# Side-chain swaps in a nanobody against RimM

The target was ribosome maturation factor RimM from a Bacteroidales bacterium: MQSRNPQKQQHPPMNPKLSKYFDKSKLTKLGEIVAFKGTKGDVVLRLDNPNYDINSQEPVLVETDGYLVPFFVQEDSVFYSKNGDISLRFDTIQSNEDAAKVVRKAVYVSEDDLVIDEDADEEGYYNFKYANYDVFDQNDVLLGKIVDIDDIPGNPLIIIHNAFGEEILVPLNGAEVLAENDTIRTIKLAIPDGLLDINR

The starting nanobody, numbered sequentially along its chain: QVQLAESGGGLVQPGGSLRLSCSASGGDFELLNMGWYRQAPGKQRELVASISALDDDITNYADSVKGRFTISRDNVEKRVYLEMNNLKPEDTAVYYCNASDYDDYYWGQGTQVTVSS

This is the structural model for those sequences.
């Protein structure tokens, strides 16, 4: 049993299986919780490195109020998005109200628990950042959410789903980034006349 | 799931002011990015203003409305507002309240704003 009064006593050691999580020199930042999803407290984890993966058998540490707090992942809750984000639920988070307390918080793992998939997509880095960003043109017209980037050699395409569920393709080579805001996940692109004619 | 209802539209003279309100139900309002969009006849729906979730109050405005319009939100009453000042005829449009999360957009039915002398 862990004492909650740290000024007055030596504490018994944490469970030996968990003690490795409190040595900060042995932790690696896995990513950040960028959103919640659904109604039951699922959260979306965005990895700092596309080659990282979650180890659902071990807890993660979430930075809260200057402390690293362990959370255990419900194994059957882990789902992967096409963009590399991971949807998951912590066993102590059962509502979106509770999930909100960890959104925008950093997630750490023990170096011993870090999973690196060396066979991960070697060319996938660009799709990773702008996943699910809202895209606007230079006239502030909403195009929709980025769902993927089709990395065609010489002609990469941004794949967008608009507010009506239709797919819009934007050639990356023809578009210029005018602005971005990572907190609300928006990007504004200059789209020259005729660039979107490829959708016809 | 999320249901949005706009109010406050109407007819106003150039240079006038209006305040739009949007009530939200059926979701966790404080976790949604909120915004106002507008659509004039024959035009595409365009962003007017947006405001971030989680009380960060990060706002974004279309260039055409900067300095004239102000977006705000009240997480207790679950409302988002658009204060529109110095209105111009080109502001005439149907104004839509918007909420968005990681996957989806949610829209109200819209409220007409007409700026005419």
């Amino acid at each position: 049993m862990q004492s909650r009064n740290p000024q007055k006593q030596q504490h018994p050691p944490m469970n030996p299986k968990l003690s490795k999580y409190f040595d900060k020199s042995k932790l690696t930042k896995l990513g950040e919780i960028v959103a919640f999803k659904g109604t039951k407290g699922d959260v979306v984890l965005r990895l700092d490195n596309p080659n990282y993966d979650i180890n659902s058998q071990e807890p993660v540490l979430v930075e809260t109020d200057g402390y690293l707090v362990p959370f255990f992942v419900q194994e059957d809750s882990v789902f992967y998005s096409k963009n590399g984000d991971i949807s998951l639920r912590f066993d102590t988070i059962q509502s979106n109200e509770d999930a909100a307390k960890v959104v925008r918080k950093a997630v750490y793992v023990s170096e011993d628990d870090l999973v690196i998939d060396e066979d991960a997509d070697e060319e996938g880095y660009y799709n990773f950042k702008y996943a699910n960003y809202d895209v606007f043109d230079q006239n502030d017209v909403l195009l929709g959410k980025i769902v993927d980037i089709d990395d065609i050699p010489g002609n990469p395409l941004i794949i967008i789903h608009n507010a009506f569920g239709e797919e819009i393709l934007v050639p990356l080579n023809g578009a210029e980034v005018l602005a971005e805001n990572d907190t609300i996940r928006t990007i504004k692109l200059a789209i020259p006349d005729g660039l979107l004619d490829i959708n016809r | 799931q999320v249901q949005l209802a706009e109010s406050g539209g109407g007819l106003v003279q150039p240079g006038g002011s209006l305040r739009l309100s949007c009530s939200a139900s059926g979701g966790d309002f404080e976790l949604l990015n909120m915004g106002w969009y507008r659509q004039a006849p024959g035009k595409q729906r365009e962003l007017v203003a947006s405001i971030s979730a989680l009380d960060d109050d990060i706002t974004n405005y279309a260039d055409s409305v900067k300095g004239r319009f102000t977006i705000s939100r009240d997480n207790v009453e679950k409302r988002v507002y658009l204060e529109m000042n110095n209105l111009k005829p080109e502001d005439t449009a149907v104004y839509y309240c918007n909420a968005s999360d990681y996957d989806d957009y949610y829209w109200g039915q819209g409220t007409q704003v007409t700026v005419s002398s």

Every structure here, and every gain, loss or lack of change in binding, is a computed estimate and not a measurement.

1. The swap D103->N, in the nanobody's CDR3, was predicted to weaken binding. The aspartate had formed a salt bridge with the target's K37. Asparagine is nearly the same size but has no charge, so losing that attraction is a plausible cause. The mutant could not be placed reliably on the target, however, which left its contacts unknown. The starting design remained the current lead.

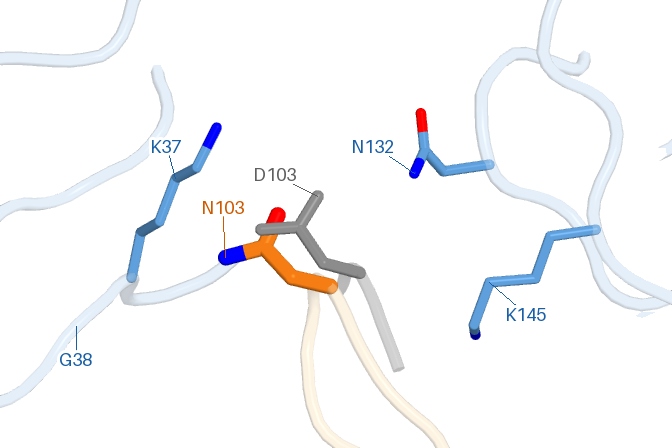
D103->N overlaid on the earlier design's pose near target K37, G38, N132 and K145, with the old side chain in gray, the new one in orange and target residues in blue. Dashes in these pictures mark polar contacts in a single prediction; the text follows the consensus of the predictions, so the two can differ.

2. With D28->I in CDR1, predicted affinity was much higher. The aspartate had made a hydrogen bond to N96, in a target helix. Isoleucine instead packed against N96, the nearby A100 and the strand residue F36. This largely nonpolar patch probably suited a branched hydrocarbon better than a charged group, which is costly to pull out of water. Other nanobody contacts shifted too: L31 traded target N96 for V103, I58 reached target I184, Y102 reached target K37, and W107 left target L142. This mutant became the current lead.

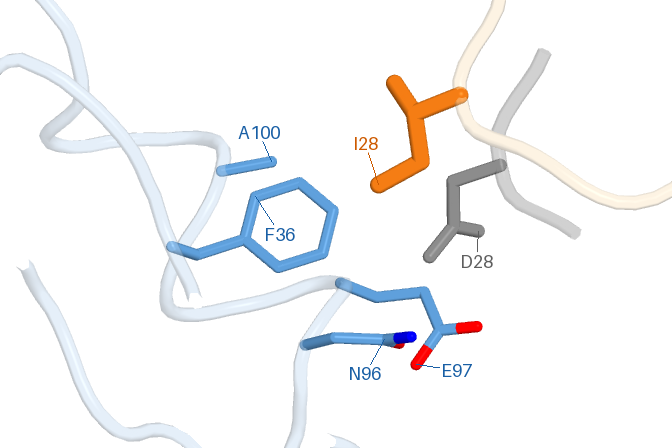
D28->I beside target residues F36, N96, E97 and A100.

3. Two CDR2 swaps, L54->Q and I58->W, were together predicted to impair binding severely. The nanobody's L54 had rested against target R104, and glutamine hydrogen-bonded to it instead. Tryptophan kept the contact that I58 had made with target I184 and extended to N181. Elsewhere, the nanobody's N33 and W107 picked up target I184 and L142, while its L31 lost target V103. These contacts do not explain so large a drop, and neither swap could be blamed individually. Both were discarded.

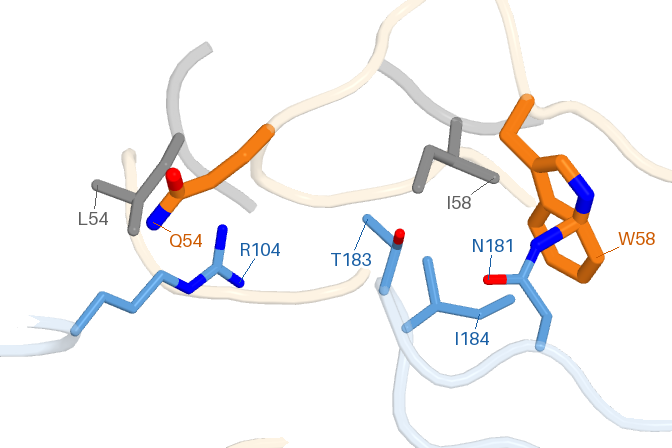
L54->Q and I58->W with target residues R104, N181, T183 and I184.

4. A mutant combining L31->M in CDR1 with Y102->N in CDR3 was predicted to bind far more weakly. In the current lead, L31 sat against the target's F36, A100 and V103. Y102 lay against target A35, K37, V44, D85 and N132 and hydrogen-bonded to D85 and N132. No dependable model of the mutant complex emerged. Asparagine has neither the reach nor the broad face of tyrosine, which could account for the loss, but the more flexible methionine may also have contributed. The lead was unchanged.

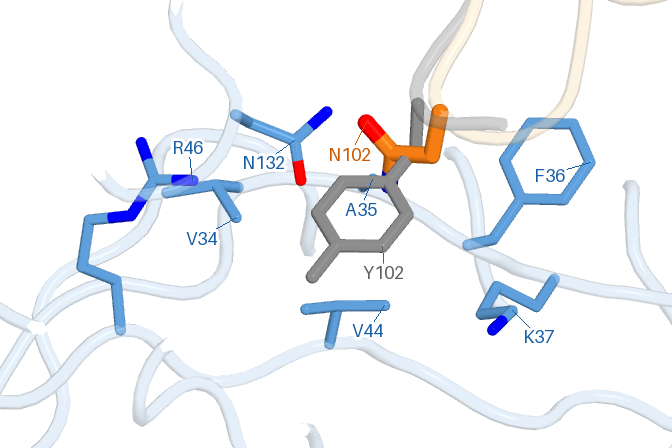
Y102->N overlaid on the earlier design's pose, among target residues including V34, A35, K37, V44 and N132.

5. Pairing D56->E in CDR2 with Y102->W lowered predicted affinity sharply. The nanobody's D56 had formed a salt bridge with target R104, and glutamate carries the same charge on a longer arm. Tryptophan kept an aromatic ring at 102, but a bulkier one without a hydroxyl. Either swap might have upset a close fit, and the mutant's position on the target was too uncertain to show which. Neither was kept.

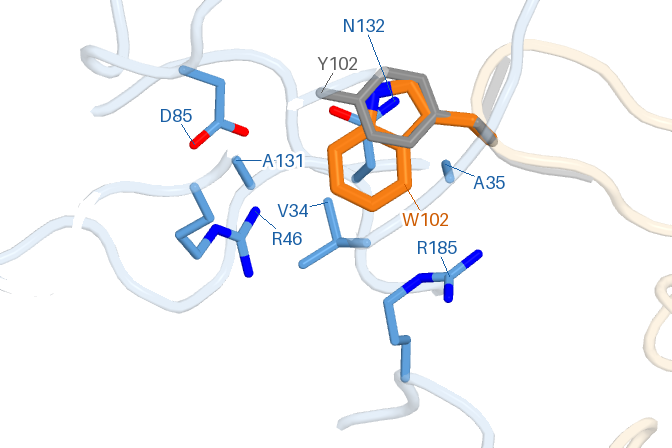
Y102->W with target residues including V34, A35, R46, D85, N132 and R185.

6. The CDR3 swaps D103->Y and Y105->M were jointly predicted to strengthen binding. Position 103 gave up its salt bridge to target K37, and the new ring packed against target A35, V44 and N132. At 105, tyrosine had spread across target D134, L142, G144, K145, N162 and A163, with hydrogen bonds to D134 and the backbone of G144 and K145. Methionine touched only D134 and L142, but the nanobody's S100 now hydrogen-bonded to target D134 and K145. Its Y102 gained target V34 while losing K37, V44 and a backbone hydrogen bond to N132. The loop seems to have settled differently, with new packing and new polar partners making up for the old ones. The credit belonged to the pair, and both swaps entered the current lead.

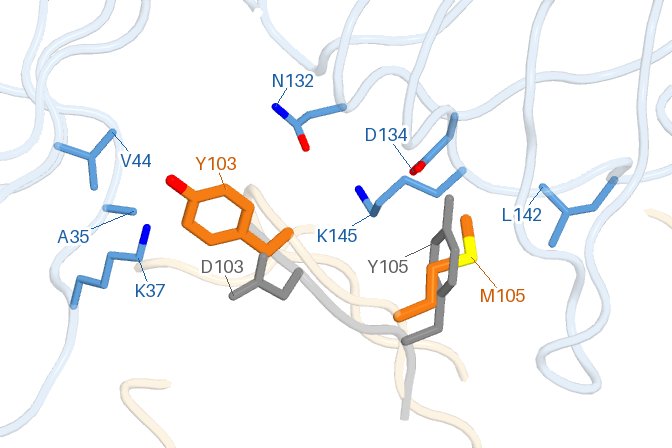
D103->Y and Y105->M with target residues A35, K37, V44, N132, D134, L142 and K145.

7. Predicted affinity was lower when L31->F was combined with Y103->S. In this lead's model, L31 touched only the target's V103, whereas phenylalanine also reached F36 and A100. Serine at 103 lost the ring's packing against target A35, V44 and N132 and merely grazed K37 and K145. That lost surface may have mattered, though this mutant could not separate it from the effect of a larger residue at 31. The current lead stayed in place.

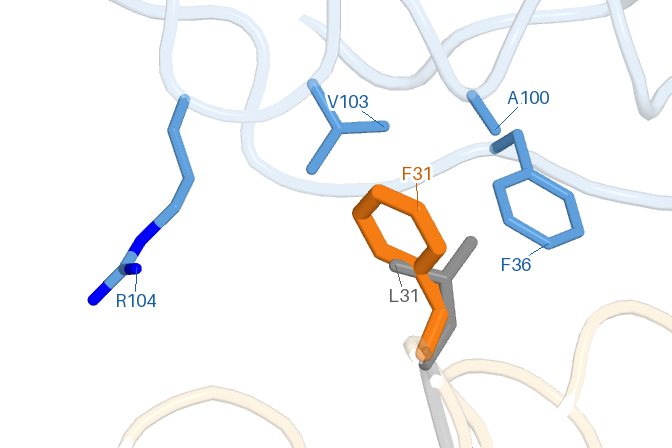
L31->F beside target residues F36, A100, V103 and R104.

8. Making L31->F together with Y102->W was predicted to weaken binding greatly. The lead's L31 had contacted target V103, while its Y102 packed against target V34, A35, D85, N132 and R185 and hydrogen-bonded to D85 and N132. Both swaps added bulk, so crowding was a possible cause, but the mutant gave no trustworthy binding geometry in which to check. It was set aside.

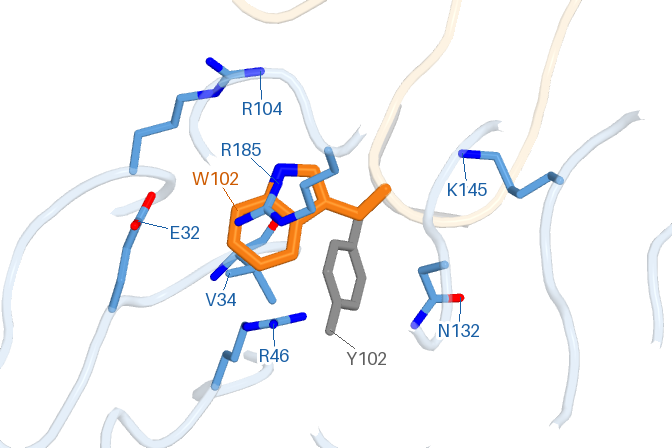
Y102->W overlaid on the earlier design's pose, near target residues including V34, R46, N132 and R185.

9. The single swap S50->M in CDR2 was predicted to improve binding. Serine had made no consistent contact with the target. Methionine reached the target's F136 and T186, both on strands, and the loop residue I184. Its long, flexible, nonpolar side chain probably filled space that serine had left empty, and it did so without costing contacts elsewhere. The mutant took over as the current lead.

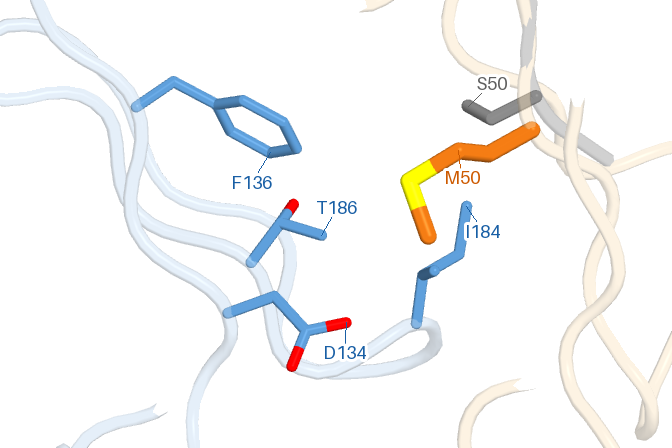
S50->M with target residues D134, F136, I184 and T186.

10. On its own, L31->F gave a lower predicted affinity. Leucine in the current lead already touched the target's F36, A100 and V103, and phenylalanine met the same residues. Within the nanobody, I28 lost its contact with target A100 and Y103 moved from target A35 to K37, while D101 and Y102 gained hydrogen bonds to target R185 and R46, respectively. The contacts gave no clear cause, but the rigid ring may have displaced its neighbors without finding new partners of its own. Leucine was retained.

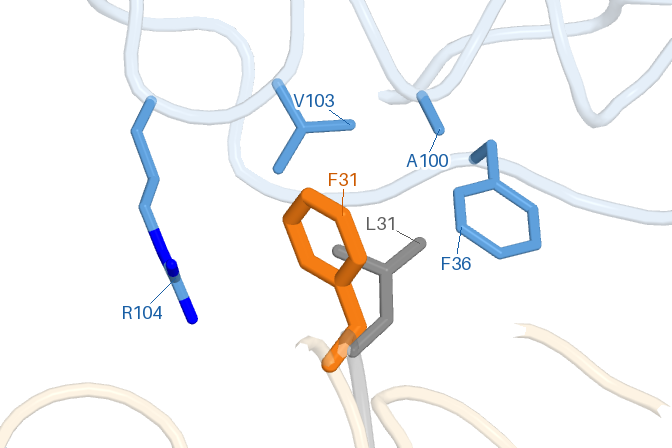
L31->F with target residues F36, A100, V103 and R104.

11. The I28->R mutant was predicted to bind more weakly. Arginine preserved isoleucine's packing against target F36 and A100 and added a hydrogen bond to N96, and the nanobody's Y102 gained one to target R46. Yet arginine, like the original aspartate, put a charge beside a mostly nonpolar patch. The likely lesson was that bonding to N96 did not repay the cost of partly burying that charge. Isoleucine stayed.

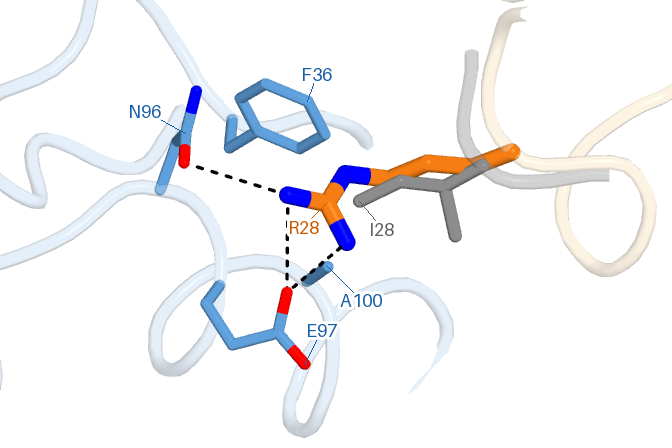
I28->R beside target residues F36, N96, E97 and A100.

12. Y102->F was predicted to impair binding by a wide margin. Tyrosine had packed against target V34, A35, N132 and R185, with hydrogen bonds to D85 and N132. Phenylalanine lacks only the hydroxyl, yet the mutant had no well-defined placement on the target. This suggested that the ring's polar tip was important for anchoring CDR3. The current lead kept its tyrosine.

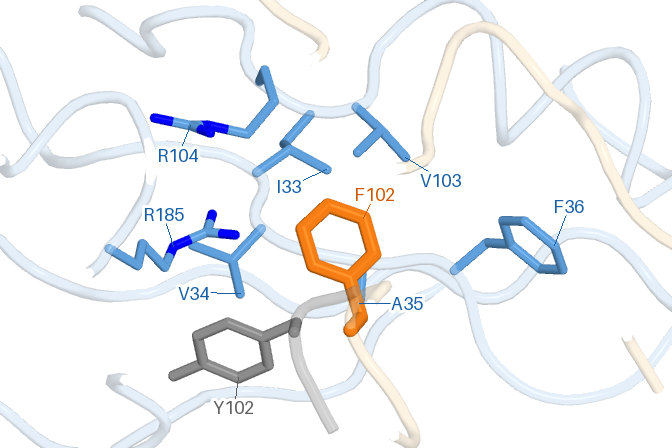
Y102->F overlaid on the earlier design's pose, with target residues including V34, A35, F36 and R185.

13. Predicted affinity was far lower for Y102->W alone. Tryptophan kept the tyrosine's packing partners and its hydrogen bonding to target N132, and it also touched R46. However, the hydrogen bond to target D85 disappeared, and the nanobody's L54 and Y103 lost target T183 and A35, respectively. The site appeared to need a ring of tyrosine's size with a hydroxyl able to reach D85, something asparagine, phenylalanine and tryptophan all lack. The swap was dropped.

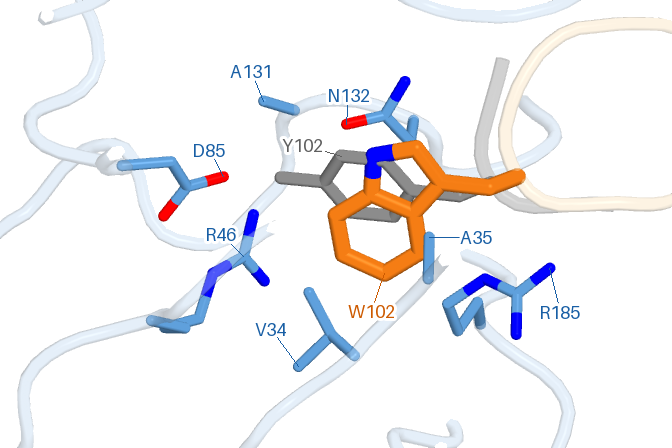
Y102->W among target residues V34, A35, R46, D85, A131, N132 and R185.

14. The swap L31->W was predicted to weaken binding considerably. Where leucine had packed against target F36, A100 and V103, tryptophan kept only V103 and reached R104 instead. The nanobody's Y103 also shifted from target A35 to K37 and V44. The larger ring probably could not fit where leucine sat, consistent with the milder penalty for phenylalanine. The current lead did not change.

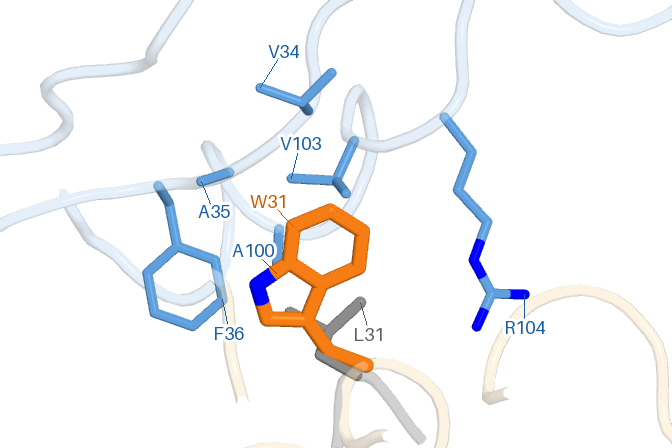
L31->W with target residues including F36, A100, V103 and R104.

15. With L54->W, predicted affinity was essentially unchanged. Leucine had touched target R104 and T183. Tryptophan kept only R104, while the nanobody's Y102 added packing against target D85. An aromatic ring can lie favorably against arginine, which may have offset the lost contact. With no clear gain, leucine was kept.

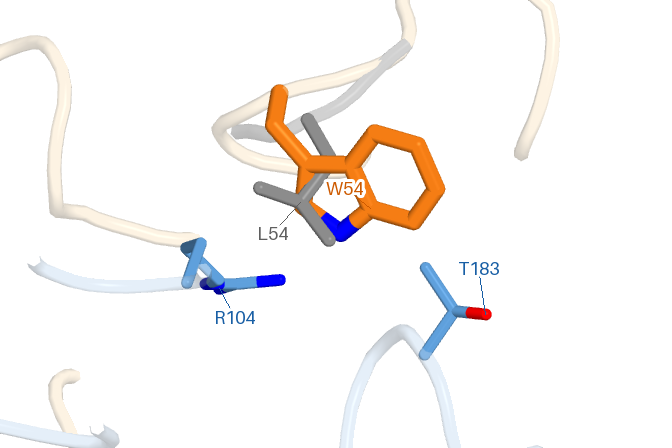
L54->W beside target residues R104 and T183.

The best design overall was the lead from mutant 9, carrying D28->I, S50->M, D103->Y and Y105->M. It had a confidently modelled interface and was predicted to bind much more tightly than the starting nanobody.

Its sequence was: QVQLAESGGGLVQPGGSLRLSCSASGGIFELLNMGWYRQAPGKQRELVAMISALDDDITNYADSVKGRFTISRDNVEKRVYLEMNNLKPEDTAVYYCNASDYYDMYWGQGTQVTVSS

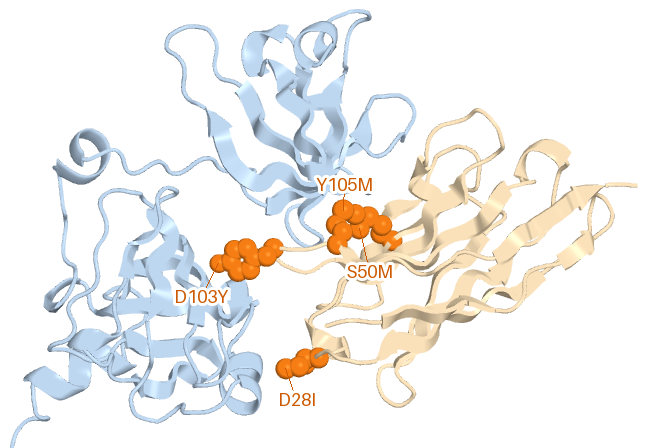
The whole final complex, with the target in pale blue, the nanobody in pale orange and the side chains that differ from the start as orange spheres.

Against this target, the predictions favored tyrosine at nanobody position 102 above all, packed against target V34, A35, N132 and R185 and hydrogen-bonded to D85 and N132. They also favored medium-sized nonpolar side chains: isoleucine at 28 and leucine at 31 for the target's F36, A100 and V103 patch, and methionine at 50 for its F136, I184 and T186. Y103 and M105 were favored as a pair, accompanied by hydrogen bonds from the nanobody's S100 to target D134 and K145. Framework residues Y37, Q44, R45, L47 and W107 completed the modelled interface around target F136 and D140 to L142, though none was varied. Position 54 tolerated either leucine or tryptophan. The predictions argued against a charge at 28, an aromatic ring at 31, a small neutral side chain at 103, and replacing the tyrosine at 102, even with another aromatic residue.